# Side chains at an antibody interface with a Digenea ACT domain-containing protein

The target, from an ACT domain-containing protein of Digenea: MRRVVIQCRKDEDIPILMEIINSFNALLIRPDTPERFDMIHVEISEESETTLTDFRTELEDRIPDIAVKIF

The starting antibody Fv: VH: QVQLVQSGAEVKKPGASVKVSCKASGYTFNVYSMNWMRQAPGQGLEWMGWIFGTRGRTTYADKFQGRVTFTLDTSISTAYMELSRLRSDDTAVYYCARAAIYNWILVVAYWGQGTLVTVSS VL: DVVMTQSPLSLPVTLGQPASISCRSSQSVVYNLGETVLHWYLQKPGQSPQLLIYLVSNRASGVPDRFSGSGSGTDFTLKISRVEAEDVGVYYCMQYLRRRGTFGQGTKLEIK

Backbone model:
Amino acid sequence: MRRVVIQCRKDEDIPILMEIINSFNALLIRPDTPERFDMIHVEISEESETTLTDFRTELEDRIPDIAVKIF
Amino acid sequence: QVQLVQSGAEVKKPGASVKVSCKASGYTFNVYSMNWMRQAPGQGLEWMGWIFGTRGRTTYADKFQGRVTFTLDTSISTAYMELSRLRSDDTAVYYCARAAIYNWILVVAYWGQGTLVTVSS
Amino acid sequence: DVVMTQSPLSLPVTLGQPASISCRSSQSVVYNLGETVLHWYLQKPGQSPQLLIYLVSNRASGVPDRFSGSGSGTDFTLKISRVEAEDVGVYYCMQYLRRRGTFGQGTKLEIK
Repeated sequence: MRRVVIQCRKDEDIPILMEIINSFNALLIRPDTPERFDMIHVEISEESETTLTDFRTELEDRIPDIAVKIF
Repeated sequence: QVQLVQSGAEVKKPGASVKVSCKASGYTFNVYSMNWMRQAPGQGLEWMGWIFGTRGRTTYADKFQGRVTFTLDTSISTAYMELSRLRSDDTAVYYCARAAIYNWILVVAYWGQGTLVTVSS
Repeated sequence: DVVMTQSPLSLPVTLGQPASISCRSSQSVVYNLGETVLHWYLQKPGQSPQLLIYLVSNRASGVPDRFSGSGSGTDFTLKISRVEAEDVGVYYCMQYLRRRGTFGQGTKLEIK
């Protein structure tokens, strides 16, 4: 499982963000630091070598101002 | 005014394939996933899977894995379900249904009118 | 696979009387943030299914307040406080945890 932190700047992008998260079987998790509630934390299994790249690409292609950090 | 309009009824022989279309309107097509369900005559609802995204990511129910294919044509806002190697027990009404987001959770929310597929000798 | 079991499968009701439909899941349908991914659909005669209740207890748009949902864990209930003629149809519970759905068998509500 890899942790990914996502900053979604527009509420209008929430529906597609959630569809993308769920399409990769990523799981929403609570952040370790509650004051950082503007950041969306997910865990994702690397089902293939390209899983993380495909996830980041889908997010960046569909949500122009998305910020994504993979840990 | 979300609308899902499906293709017309079909009659097929065992062993053939069928491709059902679902044309979407009233929303930005590729923002939400499309689910497929079926209902045999006098029977309950059965979930078949979903398709989403520019890459056409899919999940199929185990029962249909290997026989069903979902595709999208975003240029005409249309989703497709193709079922191969048809048997008489594939006779059913096939539904497309769009997901919606409630409390960060995907919910199957808006249904097409259904497409009757009859498989008979 | 999560199995959804409804009871009763047939529910004859006198107009104006309450009705209750049970749905049980074979395992938990709670998402890791605490939401229970359990929904109810109504299929009226000759129509497509329509969303009635989402996430256990929330009425979909346009659904009368005589419909209510409740439950926790693996046991869920749909209630109609006073049945009307327009409530006739087949009621399905559905779990959709991790986007792999299963439906209950359906409960046919009829006016007796």

The site comprises a target helix spanning I14 to F24, the loop and strand from N25 to R30, strand residue I40, and a second helix around T57 to R62. Antibody residues are marked VH or VL, and numbering is sequential along each chain. All structures and effects here are computed, and none is measured in an experiment.

Each candidate is made from the baseline, the best design so far, and compared with it. The starting Fv has no reliable pose on the target.

## The CDR loops of VH and VL

The first candidate combines VH S33F in CDR-H1 with VH R57S in CDR-H2. Its predicted affinity sinks below the baseline. One mutation adds bulk and the other removes a charge, but neither design docks convincingly, and the two effects cannot be separated.

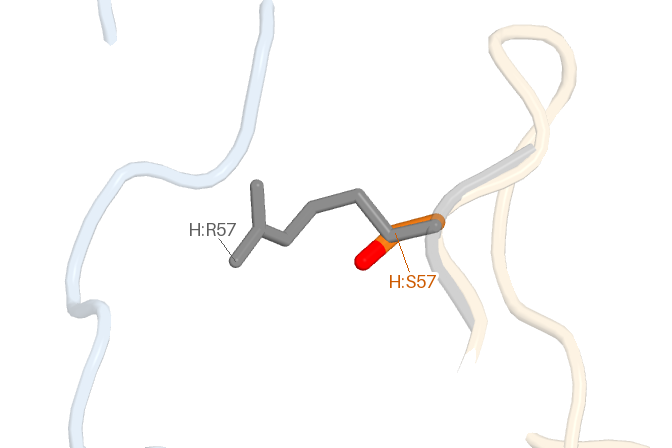
VH R57S with the old binder laid onto the new pose, the old side chain gray and the new orange; target residues, otherwise blue, are too distant to draw. Only one of the repeated predictions is pictured each time, with dashes for its possible hydrogen bonds; a bond that most other predictions lack is treated as absent in the text.

With VH T54S in CDR-H2 and VH L106H in CDR-H3, modelled binding underperforms the baseline. The pose remains uncertain, so no contact explains the loss or assigns it to either mutation.

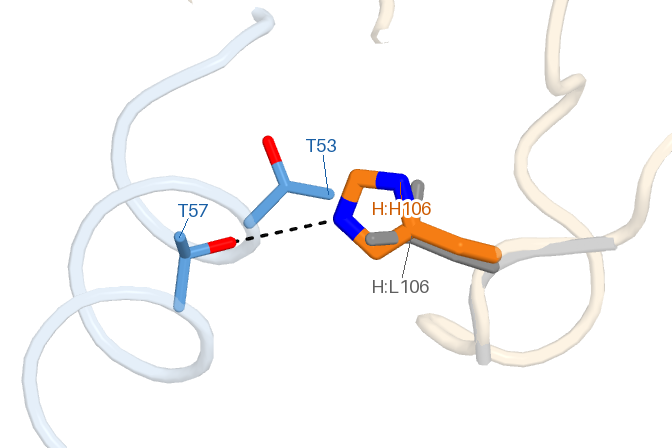
VH L106H near target T53 and T57, with the old binder laid onto the new pose.

As for VL Y31W in CDR-L1, the Fv is predicted to end up binding worse. Tryptophan enlarges the ring system and gives up the hydroxyl, but there is no dependable structure to show which matters.

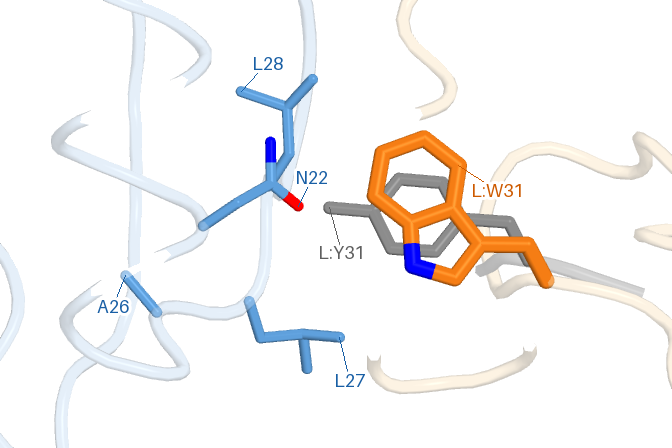
VL Y31W with target N22, A26, L27 and L28.

For VH R57G, the computed strength of binding shrinks. Glycine removes the side chain and can loosen a loop, though without a settled pose the cause is unknown.

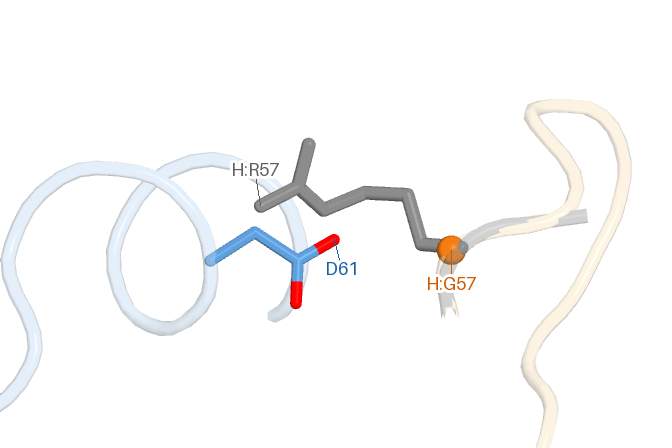
VH R57G near target D61, with the old binder laid onto the new pose.

In silico, VL R99G in CDR-L3 should raise affinity greatly. The Fv now takes a well-defined pose, in which VL G99 only grazes target N22. Since glycine offers so little contact, the gain probably comes from removing an arginine whose bulk or charge obstructs docking, or from freeing the backbone. This candidate becomes the baseline.

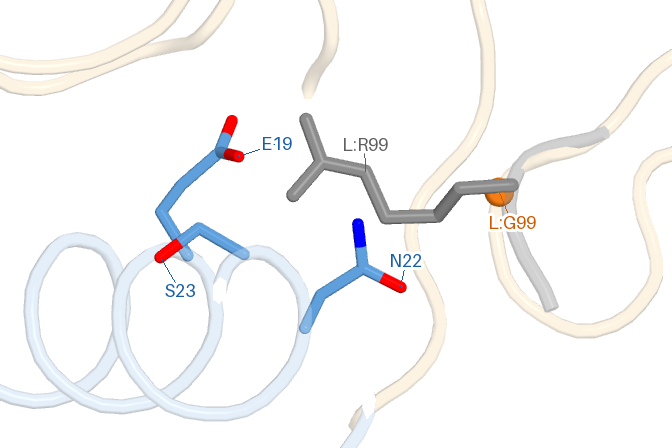
VL R99G with target E19, N22 and S23.

## The target's strand, first helix and connecting loop

The VL Y31K candidate's predicted affinity sinks far below the baseline. The tyrosine rests against target L28 and hydrogen-bonds to its backbone, whereas with lysine the Fv cannot be placed reliably. A flexible, charged chain is probably a poor substitute for a ring that both covers leucine and positions a hydroxyl. The earlier loss with tryptophan, although in a different background, suggests that aromatic character alone is insufficient.

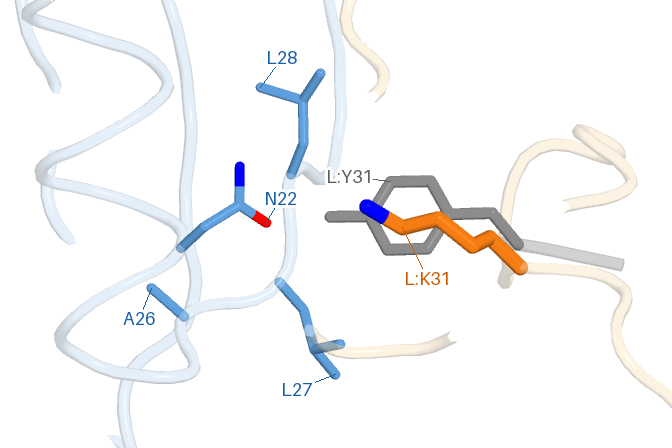
VL Y31K with target N22, A26, L27 and L28.

With VH A99N in CDR-H3, modelled binding outperforms the baseline. Alanine scarcely reaches target E19, while asparagine hydrogen-bonds to it. An amide is a natural donor for a carboxylate, and this pairing seems to outweigh a hydrogen bond lost elsewhere, between VL N32 and the target L28 backbone. The mutation is carried forward.

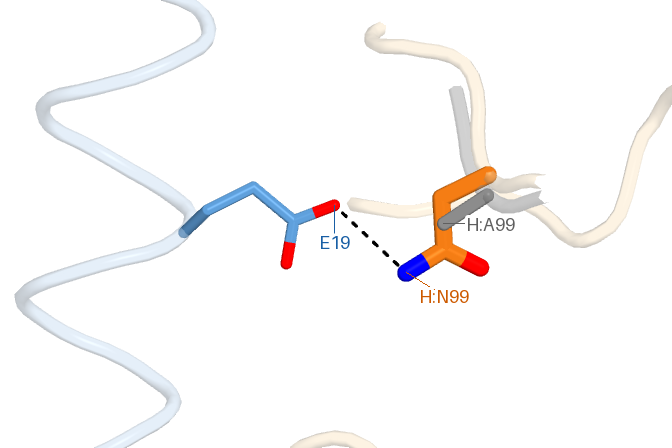
VH A99N with target E19.

As for VH V31I in CDR-H1, the Fv is expected to bind about as well as before. Both side chains lie against target I16, so valine apparently supplies enough hydrophobic surface already. The baseline keeps valine.

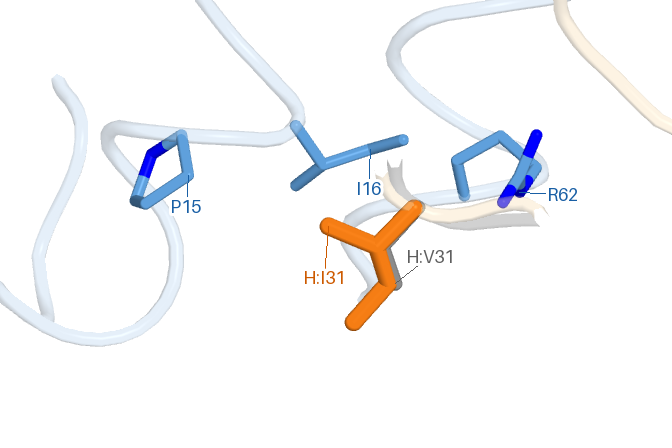
VH V31I with target P15, I16 and R62.

For VL R98E in CDR-L3, the computed strength of binding shrinks. Arginine hydrogen-bonds to both the backbone and side chain of target N25 and leans on L27. Glutamate merely brushes target N22 and L27. It is shorter and cannot donate those hydrogen bonds, which likely explains the loss. Arginine stays.

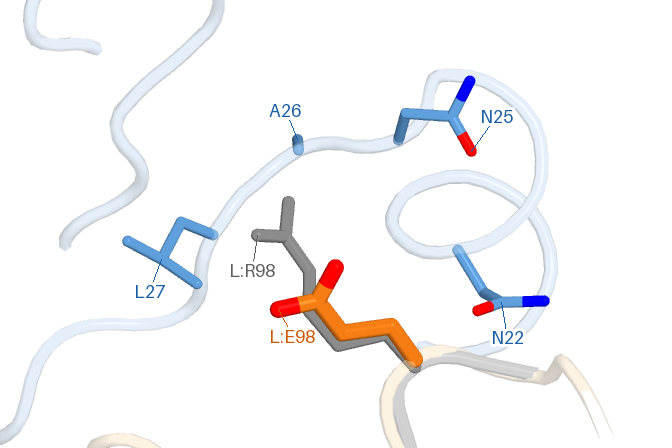
VL R98E with target N22, N25, A26 and L27.

## The VH loops and the two helices

In silico, VH R55S in CDR-H2 should not appreciably alter affinity. In this baseline, arginine only skims target D54, E58 and D61, and serine retains a faint contact with E58. Despite the complementary charges, there seems to be little to lose. The baseline is unchanged.

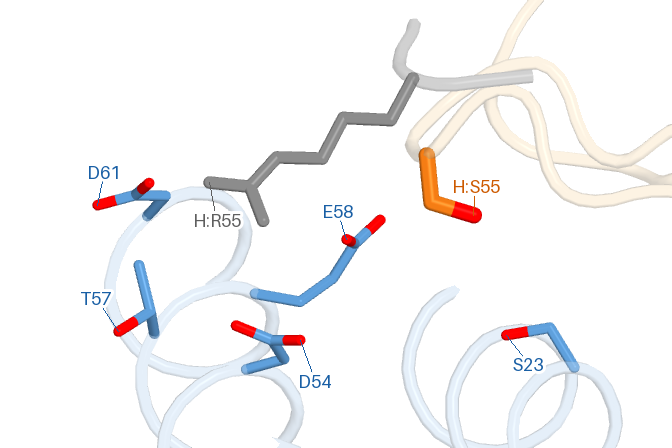
VH R55S with target S23, D54, T57, E58 and D61.

With VH N30T in CDR-H1 and VH I101L in CDR-H3, predicted affinity rises above the baseline. Threonine preserves the backbone and side-chain hydrogen bonds that asparagine makes to target R62. Leucine keeps isoleucine's contacts with target P15 and M18 and also reaches I14. Its different branching may fit this hydrophobic patch better, but neither mutation is tested alone, so neither can take the credit. Both enter the baseline.

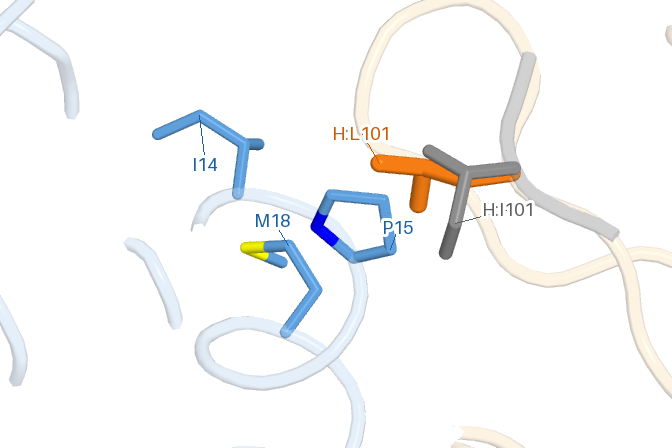
VH I101L with target I14, P15 and M18.

The VH R57Y candidate's modelled binding parallels the baseline. Both residues sit against target S23 and F24. Tyrosine trades arginine's hydrogen bond to the S23 backbone for one to target E58, apparently an even exchange. It is not adopted.

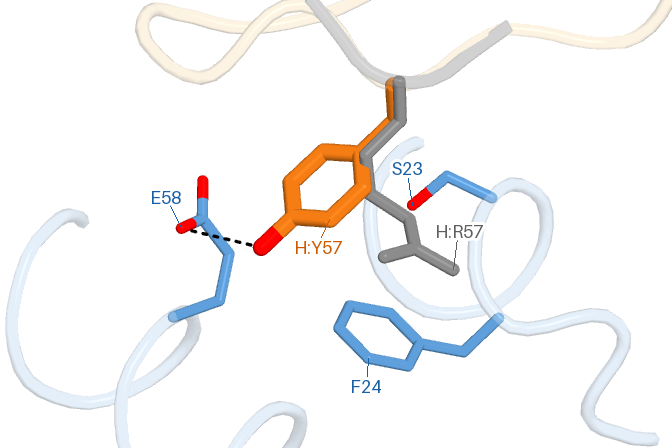
VH R57Y with target S23, F24 and E58.

As for VH R57S, now on its own, the Fv is predicted to bind about as well as before. Serine loses the backbone hydrogen bond and the contact with target F24, and hardly meets S23. Arginine is retained, but its contacts appear dispensable here. The earlier loss with glycine may reflect loop flexibility or that different baseline.

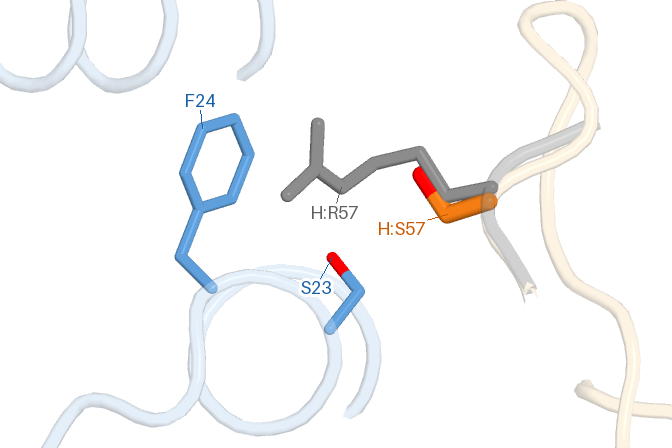
VH R57S with target S23 and F24.

## The hydrophobic surface around target I14 and P15

For VH W104G in CDR-H3, the computed strength of binding shrinks sharply. Tryptophan spans target I14 and M18 on the helix and L28 and I40 on the strands. With glycine, the complex has no trustworthy pose. The broad indole probably anchors the Fv by burying this nonpolar surface, and it remains in the baseline.

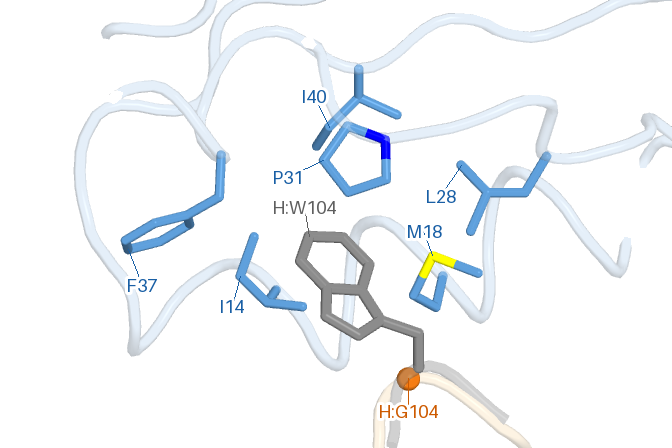
VH W104G laid onto the earlier design's pose, with target I14, M18, L28, P31, F37 and I40.

In silico, VH Y32F in CDR-H1 should leave affinity about the same. Either ring lies against target P15, suggesting that the hydroxyl adds little. Tyrosine is kept.

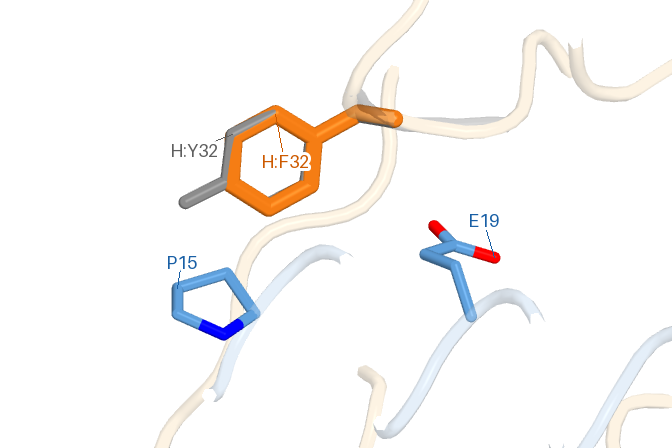
VH Y32F with target P15 and E19.

## The whole interface

The best design carries VL R99G with VH N30T, A99N and I101L. It has a confidently modelled interface and is predicted to bind far better than the starting Fv.

Its sequence: VH: QVQLVQSGAEVKKPGASVKVSCKASGYTFTVYSMNWMRQAPGQGLEWMGWIFGTRGRTTYADKFQGRVTFTLDTSISTAYMELSRLRSDDTAVYYCARNALYNWILVVAYWGQGTLVTVSS VL: DVVMTQSPLSLPVTLGQPASISCRSSQSVVYNLGETVLHWYLQKPGQSPQLLIYLVSNRASGVPDRFSGSGSGTDFTLKISRVEAEDVGVYYCMQYLRGRGTFGQGTKLEIK

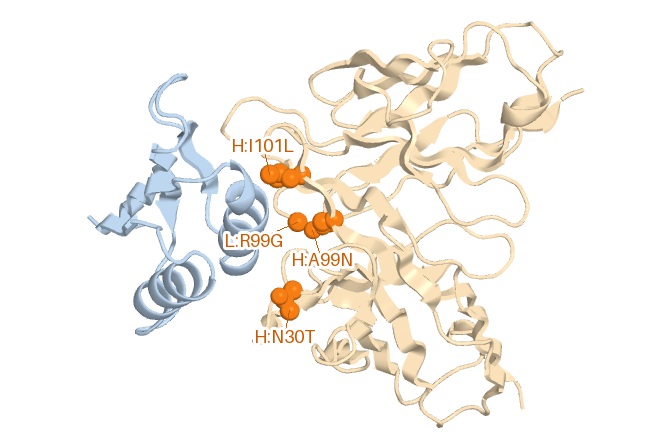
The final complex, with the target pale blue, the Fv pale orange and side chains that differ from the start as orange spheres.

The predictions favor a large aromatic at VH 104, where tryptophan covers target I14, M18, L28 and I40, and tyrosine at VL 31 against L28 and its backbone. In CDR-L3, neighbors have opposite needs: glycine at VL 99, but a long hydrogen-bond donor, arginine, at VL 98 for target N25. They also favor asparagine at VH 99 for target E19, which VH S33 hydrogen-bonds to as well. VH T30 beside target R62 and VH L101 on the hydrophobic patch are supported as a pair.

Conservative mutations at VH 31 and 32 make little predicted difference, as do tyrosine or serine at VH 57 once the pose is established. VH 55 tolerates serine in an earlier baseline, although its arginine forms salt bridges with target E58 and D61 in the final model.

Above all, the predictions advise against arginine at VL 99, stripping the side chain from VH W104, replacing VL Y31 with lysine, and reversing the charge of VL R98.